Reading a binder against ThiS, one swap at a time

Our target today is ThiS from Bacillaceae, a small protein that carries sulfur in the making of thiamine. The sequence here may be one domain of it.

Target, ThiS: MKLKINGDVVQVPDALKSVKELLEHLKLNDQIIIAEVNEEIIQNEKQNNTQIKENDKIELVRFVGGG

The binder is an antibody Fv, a heavy-chain and a light-chain variable domain. Residues are numbered sequentially along each chain as shown, so the numbers won't match the usual antibody schemes.

Starting binder, heavy then light: VH: EVQLVESGGGLVQPGGSLRLSCAASGFKLYGKFIHWVRQAPGKGLEWVGWIYASRGFTDYADSVKGRFTISADTSKNTAYLQMNSLRAEDTAVYYCARRRDNKMYWGQGTLVTVSS VL: DIQMTQSPSSLSASVGDRVTITCRASQDVLHFLAWYQQKPGKAPKLLIYSGDSLGSGVPSRFSGSGSGTDFTLTISSLQPEDFATYYCQQVLLMDMTFGQGTKVEIK

Here is the predicted structure of the unmutated complex.
Amino acid sequence: MKLKINGDVVQVPDALKSVKELLEHLKLNDQIIIAEVNEEIIQNEKQNNTQIKENDKIELVRFVGGG
Amino acid sequence: EVQLVESGGGLVQPGGSLRLSCAASGFKLYGKFIHWVRQAPGKGLEWVGWIYASRGFTDYADSVKGRFTISADTSKNTAYLQMNSLRAEDTAVYYCARRRDNKMYWGQGTLVTVSS
Amino acid sequence: DIQMTQSPSSLSASVGDRVTITCRASQDVLHFLAWYQQKPGKAPKLLIYSGDSLGSGVPSRFSGSGSGTDFTLTISSLQPEDFATYYCQQVLLMDMTFGQGTKVEIK
Repeated sequence: MKLKINGDVVQVPDALKSVKELLEHLKLNDQIIIAEVNEEIIQNEKQNNTQIKENDKIELVRFVGGG
Repeated sequence: EVQLVESGGGLVQPGGSLRLSCAASGFKLYGKFIHWVRQAPGKGLEWVGWIYASRGFTDYADSVKGRFTISADTSKNTAYLQMNSLRAEDTAVYYCARRRDNKMYWGQGTLVTVSS
Repeated sequence: DIQMTQSPSSLSASVGDRVTITCRASQDVLHFLAWYQQKPGKAPKLLIYSGDSLGSGVPSRFSGSGSGTDFTLTISSLQPEDFATYYCQQVLLMDMTFGQGTKVEIK
């Protein structure tokens, strides 16, 4: 499927179903990542249950907290 | 067309304060990320920080954390960089920037000089 | 942070030379890499986005390659207007980080 991630159009596997699976695909699962999907901020605990689909607009931000 | 215009740069003494503005047009700032990037004379590009202009979430480079604050007024479609406790090392051209549709939109930059 | 390391820091070249600049990311950034050209007194100009795609109005002598952690900017035949400083930037995360720059000078 095709996604817009941080302003770039990218091809990702169609098997990816959730924001959490997307973060694992991007090798970001060991970091605190704030995700926005279609202009809506996704709370960290909701990332596993938030679906992704063709042409979703996603912004990814590393939150390093305090530092 | 997307445009960003920085303003508010100038000469300031060490320890002083200055507020920069980034006026956006061609898109609504609400719900968007805006970045500040600086370049000291003869040096490379340095990331300063970003704001998510609806929720006010921010993050900063270690070099400015605690001294700089990014804010936004979405009713004026404008982002701000408040710089406090300025040091000579903060002398740079300051840009605001937005990434959209495989493009990076930069303003023209505004020069901040910190000198006694 | 995703650290970006460019090599070389500077180089001297003649008109017509093939120039190669490398950029290494501290972690996999897939194809989320941009290249910029900057001339003195001007804002950076986008050359390459998504690792290998030419920006609008960019001459075809510029090319980008690589993915993951290792990326290359190539100028196939250097022109007088190409003497500038070049930066890579990771765009995988919103806290976009830049390489330190590569200055290309006239020999």

The site on the target is mixed. Greasy residues, L26, L28, I41 and V61 among them, sit between charged ones: K4, D8, K27, E36, E39 and R62. At the start, the heavy chain covers E36, I41 and V61 and reaches the G7 loop, while the light chain covers L26, L28 and R62. Everything here, the structures and the changes in binding alike, is computed; none of it has been measured. Each step is compared with the reference, the best design so far.

Step one is heavy-chain R100K, in CDR-H3. The arginine only grazes the target's G7. Following R100K, binding to the target is predicted to be reduced. The model doesn't settle on a reliable placement for the lysine, and since both side chains are positively charged, the contacts don't explain the drop. The reference stays.

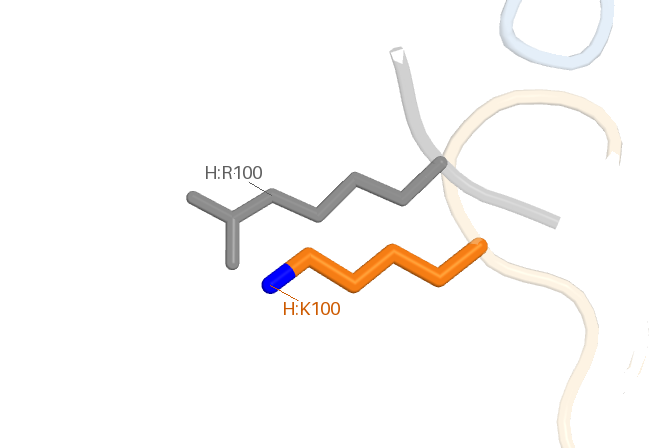
Heavy-chain R100K, with the old side chain in gray and the new one in orange; target residues would be blue, but none is close enough to be drawn. Only one of the repeated predictions is pictured each time, with dashes for its possible hydrogen bonds; only those that persist from model to model count as bonds in the text.

Step two is heavy-chain R55Y, in CDR-H2. R55 makes only light contact with the target's I41 and Q43. As a mutant, R55Y is classified as affinity-reducing, by prediction. The tyrosine has no dependable modelled position, so I can't offer a contact-based reason. We keep the reference.

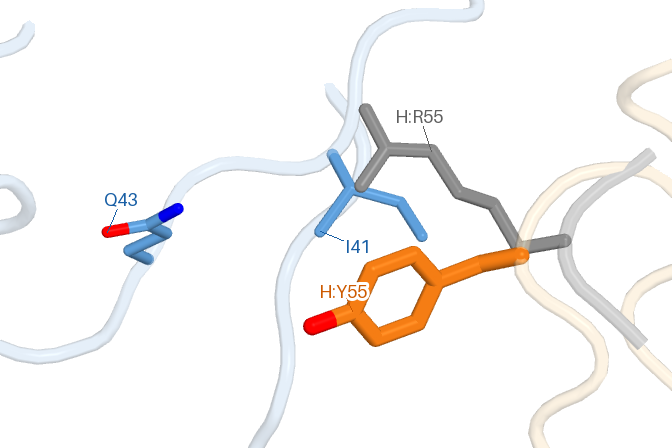
Heavy-chain R55Y beside the target's I41 and Q43.

Step three is heavy-chain N102S, in CDR-H3. N102 pairs backbone to backbone with the target's G7, and its side chain hydrogen-bonds to the backbone of V9. In terms of predicted binding, N102S is a step backward from the reference. The serine's pose is uncertain, but serine is shorter than asparagine, so it may not reach V9 as well. The swap is dropped.

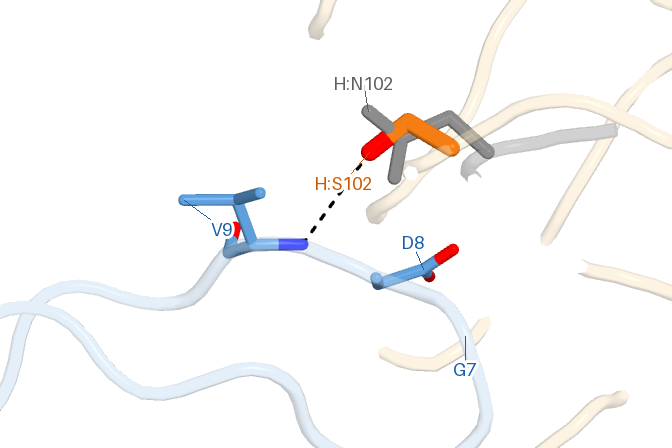
Heavy-chain N102S beside the target's G7, D8 and V9.

Step four moves to the light chain: L93M, in CDR-L3. L93 rests against the target's L28 and R62. The swap yields a binder that, compared to the reference, is predicted to grip the target less firmly. Again the new side chain can't be placed with confidence. Methionine is also greasy but longer and more flexible, which may suit this spot less well. L93 stays.

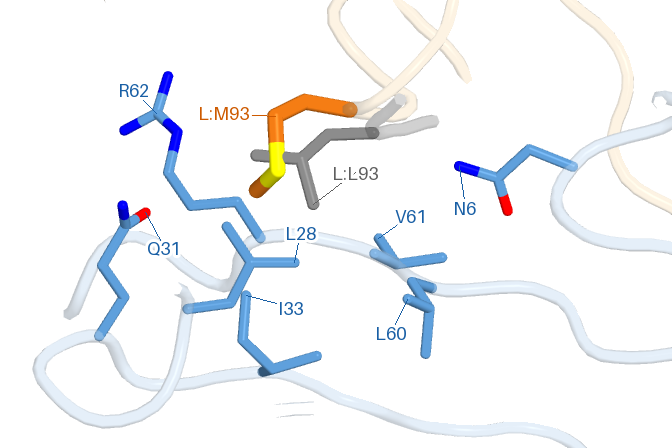
Light-chain L93M among the target's N6, L28, Q31, I33, L60, V61 and R62.

Step five makes three swaps at once: heavy-chain Y52R + light-chain V91T + light-chain D95N. Y52 hydrogen-bonds to the target's E36 and packs on E36 and I41. V91 lightly touches N6 and D8, and D95 forms a salt bridge with R62. Following the triple swap, binding to the target is predicted to be greatly enhanced. R52 now forms a salt bridge with E36 and hydrogen-bonds to the backbone of E39. T91 touches what V91 touched, and N95 packs on R62 without the salt bridge, while heavy-chain D59 gains one to that same R62. An arginine facing an acidic patch is a plausible contributor, but the three came together, so none can claim the credit. All three go into the new reference.

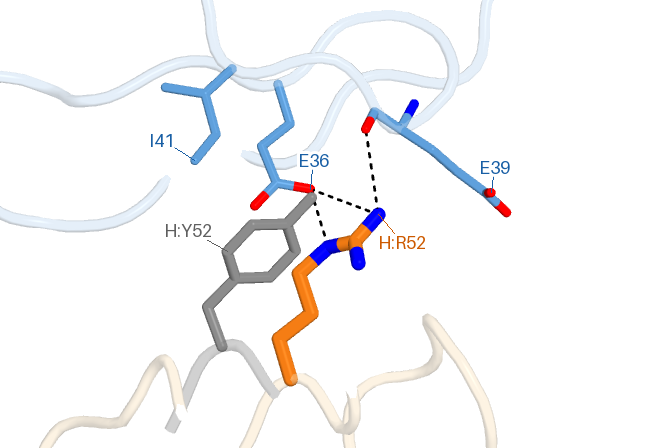
Heavy-chain Y52R beside the target's E36, E39 and I41.

Step six is light-chain L30Y, in CDR-L1. L30 packs on the target's L26. As a mutant, L30Y is classified as strongly affinity-reducing, again by prediction. Yet Y30 gains contacts: it packs on L26 and K27 and hydrogen-bonds to their backbone. What goes missing is next door, where light-chain D28 loses its salt bridge with K27. The bulky ring may be disturbing that charge pair. The reference is unchanged.

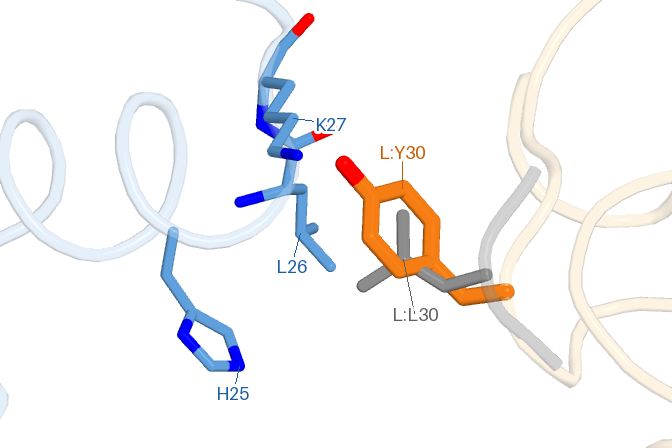
Light-chain L30Y beside the target's H25, L26 and K27.

Step seven is heavy-chain D59E, in CDR-H2. D59 holds a salt bridge with the target's R62 and packs on V64. In terms of predicted binding, D59E is a step backward from the reference. E59 still packs on V64, but the salt bridge is gone, and so is the backbone hydrogen bond from heavy-chain Y60 to R62. The charge is the same, so the longer side chain is the likely trouble. D59 stays.

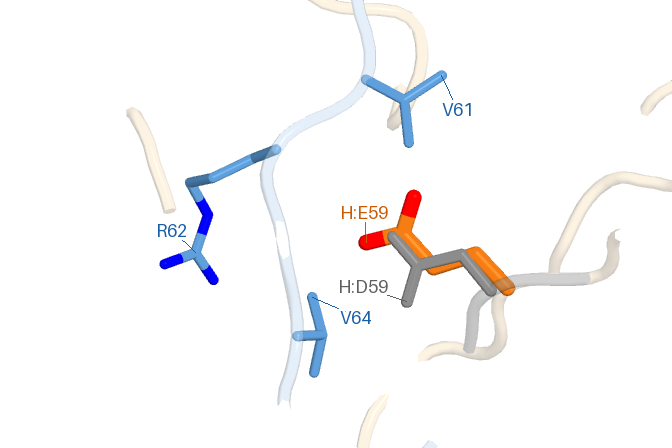
Heavy-chain D59E beside the target's V61, R62 and V64.

Step eight is light-chain Q27S, in CDR-L1. Q27 brushes the target's L28 and Q31. The swap yields a binder predicted to grip the target less firmly than the reference. S27 has no lasting contact with the target, perhaps because it is too short. Light-chain T91 gains a backbone hydrogen bond to N6, but heavy-chain N102 no longer packs on V9, nor light-chain L93 on L60. Q27 is kept.

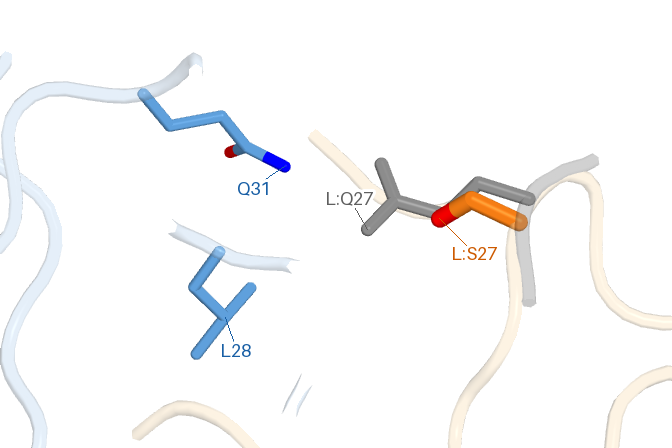
Light-chain Q27S beside the target's L28 and Q31.

Step nine is light-chain S53T, in CDR-L2. S53 has no stable contact with the target. Following S53T, binding to the target is predicted to be essentially unaltered. T53 makes no stable contact either, which fits a small, similar swap away from the interface. The reference stays as it was.

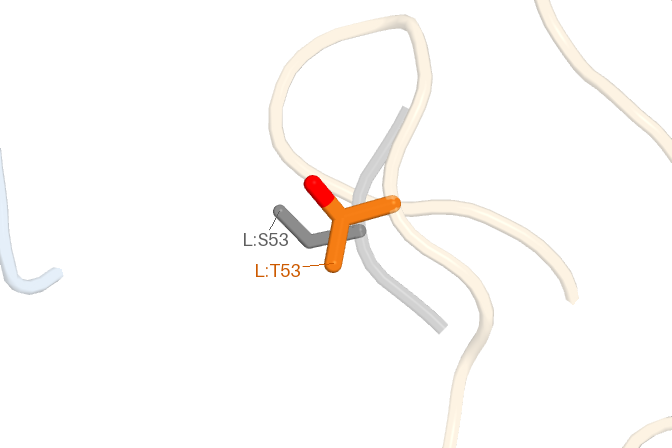
Light-chain S53T, with no target residue close enough to be drawn.

Step ten returns to heavy-chain N102, this time as N102P. In the current reference N102 has its backbone pairing with the target's G7, its side-chain hydrogen bond to the backbone of V9, and packing on V9. As a mutant, N102P is classified as affinity-reducing, by prediction. P102 keeps no steady contact, and neighbouring D101 loses its salt bridge with K4 and its own backbone pairing with G7. Proline has neither a polar side chain nor a backbone NH, so it is poorly equipped to replace asparagine here. N102 remains.

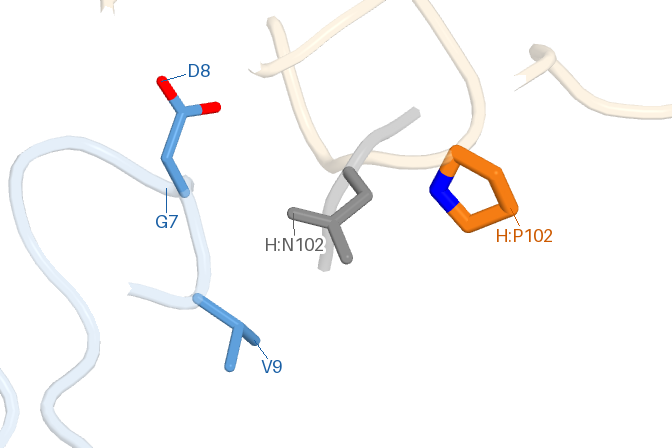
Heavy-chain N102P beside the target's G7, D8 and V9.

Step eleven is another triple: heavy-chain R52K + light-chain L92Y + light-chain N95R. R52 holds the target's E36 and the backbone of E39. L92 packs on L26 and L28 and hydrogen-bonds to N6 through its backbone. N95 packs on R62. In terms of predicted binding, the triple is a large step backward from the reference. K52 keeps the salt bridge with E36 but not the bond to E39. Y92 bonds to the backbone of L26 but loses the leucine's packing, and R95 sets one positive charge near another, R62. Any of these could hurt, and the step can't separate them. None is carried forward.

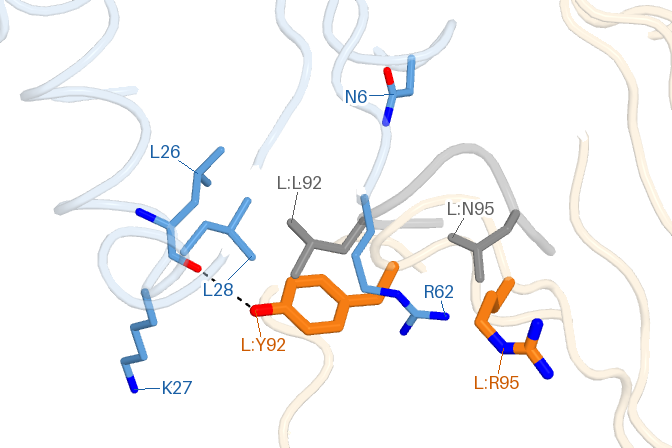
Light-chain L92Y and N95R beside the target's N6, L26, K27, L28 and R62.

Step twelve is heavy-chain F33Y, in CDR-H1. F33 packs on the target's E59 and V61. The swap yields a binder predicted to grip the target more firmly than the reference. Y33 keeps that packing and adds a hydrogen bond to E36. Tyrosine is close to phenylalanine plus a hydroxyl, so the added polar contact is a likely reason. F33Y joins the reference.

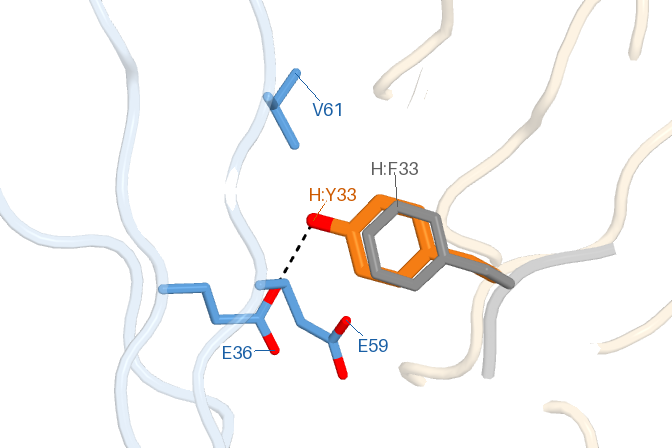
Heavy-chain F33Y beside the target's E36, E59 and V61.

Step thirteen is heavy-chain R52Y, which puts the starting tyrosine back, now alone. R52 has its salt bridge with the target's E36, its bond to the backbone of E39, and packing on E36 and I41. Following R52Y, binding to the target is predicted to be greatly reduced. The tyrosine's pose isn't reliable, but it carries no positive charge to pair with E36, which probably matters. So R52 counts in its own right, at least with Y33 alongside, and it stays.

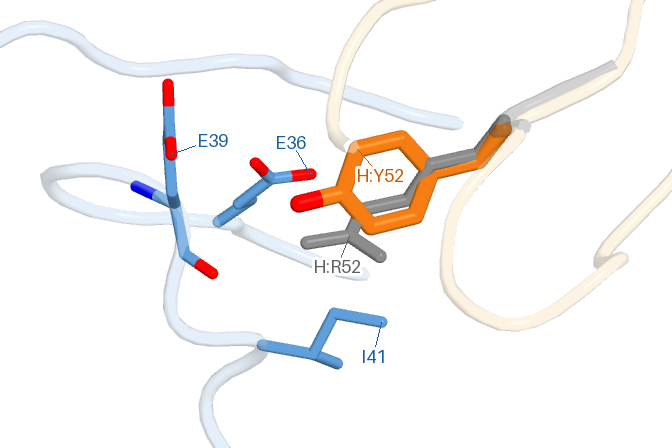
Heavy-chain R52Y laid onto the earlier design's pose, beside the target's E36, E39 and I41.

Step fourteen is heavy-chain N102D. N102 still has the same contacts with the target's G7 and V9. As a mutant, N102D is classified as strongly affinity-reducing, by prediction. D102 holds no steady contact, and D101 loses its backbone pairing with G7. Aspartate is about asparagine's size but negatively charged, and the target's D8 is close by, so the charge is a reasonable suspect. The reference keeps N102.

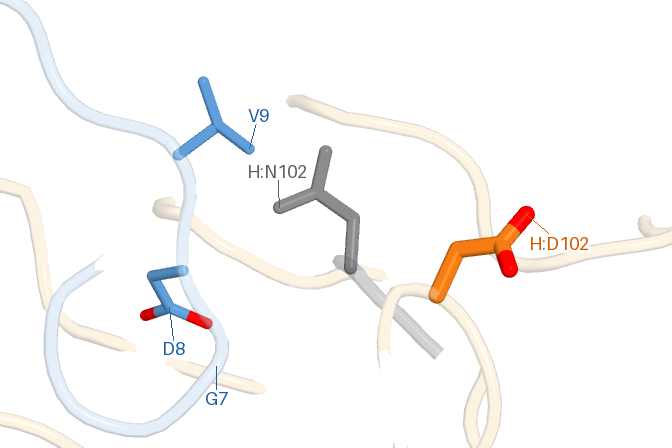
Heavy-chain N102D beside the target's G7, D8 and V9.

Step fifteen is light-chain L30N. L30 packs on the target's L26. In terms of predicted binding, L30N is an improvement over the reference. N30 still packs on L26, and no other listed contact changes, so the contacts don't tell us why. N30 is carried forward.

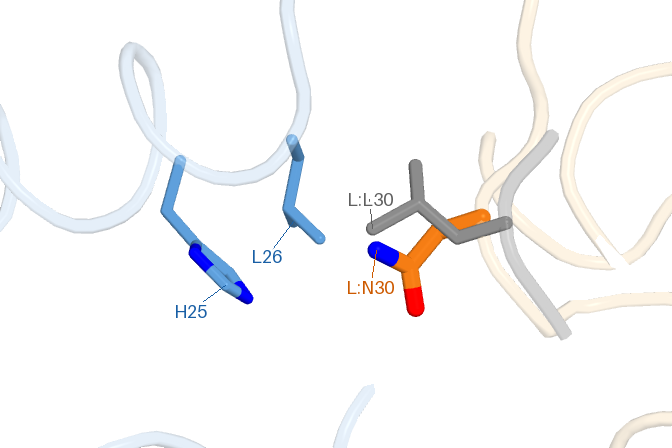
Light-chain L30N beside the target's H25 and L26.

Step sixteen is light-chain F32L, in CDR-L1. F32 packs on the target's I5, V10 and L26. The swap yields a binder predicted to grip the target more firmly than the reference. L32 keeps I5 and V10 but gives up L26, while light-chain S50 gains a hydrogen bond to the backbone of V9. The smaller side chain may let the chains settle differently, though other packing is lost, so that is tentative. L32 enters the reference.

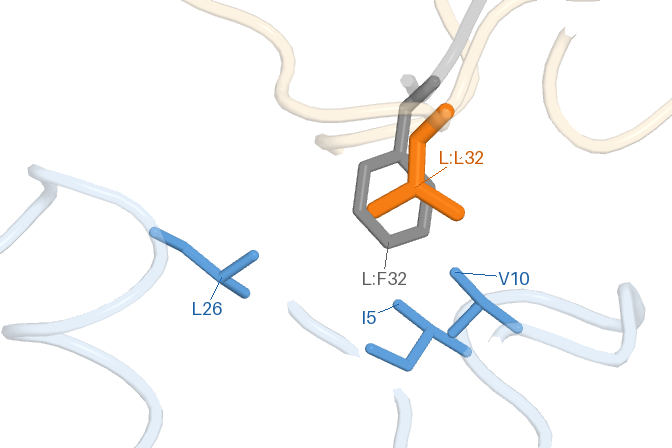
Light-chain F32L beside the target's I5, V10 and L26.

Step seventeen is heavy-chain R99Y, in CDR-H3. R99 packs on the target's D8 and forms a salt bridge with it. Following R99Y, binding to the target is predicted to be greatly reduced. Y99 still packs on D8 and hydrogen-bonds to it, and touches G7 as well. What it can't supply is the positive charge, the likeliest reason for the loss. R99 stays.

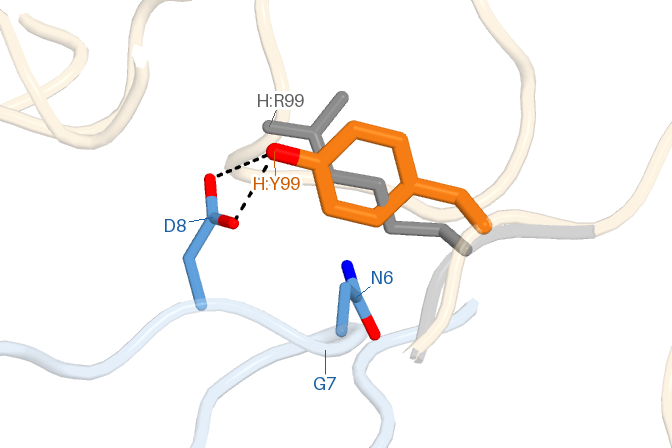
Heavy-chain R99Y beside the target's N6, G7 and D8.

So the overall best is the reference from step sixteen, carrying heavy-chain F33Y and Y52R with light-chain L30N, F32L, V91T and D95N. It is predicted to bind far better than the start.

Final binder, heavy then light: VH: EVQLVESGGGLVQPGGSLRLSCAASGFKLYGKYIHWVRQAPGKGLEWVGWIRASRGFTDYADSVKGRFTISADTSKNTAYLQMNSLRAEDTAVYYCARRRDNKMYWGQGTLVTVSS VL: DIQMTQSPSSLSASVGDRVTITCRASQDVNHLLAWYQQKPGKAPKLLIYSGDSLGSGVPSRFSGSGSGTDFTLTISSLQPEDFATYYCQQTLLMNMTFGQGTKVEIK

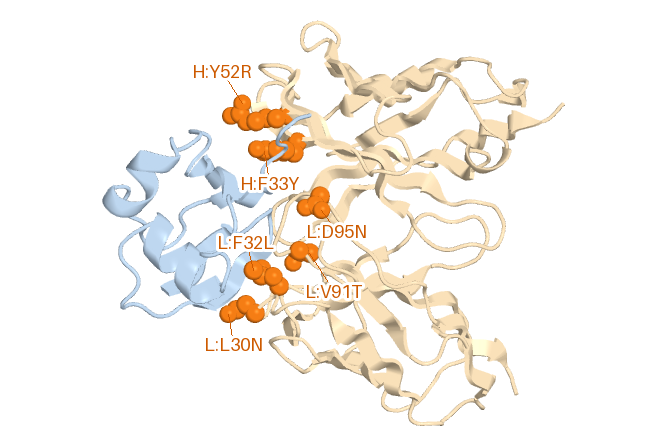
The whole final complex, with the target in pale blue, the binder in pale orange, and the side chains that differ from the start as orange spheres.

What does this target want from a binder? The predictions favor matching its charges. Heavy-chain 52 wants arginine, facing E36 and E39; tyrosine alone there costs a great deal, and lysine fared badly in company. Heavy-chain 99 wants arginine for D8, and heavy-chain 59 wants aspartate, not the longer glutamate, for R62. Heavy-chain 102 wants asparagine beside G7 and V9: serine, proline and aspartate all lose. Heavy-chain 33 wants an aromatic ring with a hydroxyl, near E36 and V61.

On the light chain, position 32 favors leucine over phenylalanine against I5 and V10, and position 93 favors leucine over methionine. Position 30 favors asparagine over leucine, while bulky tyrosine does badly. At 95, asparagine came in with a winning trio and arginine with a losing one, so avoiding a second positive charge near R62 is sensible but unproven. The broader warning is that extra contacts aren't enough: Y30 and Y99 both gained some, and both were predicted to be much worse.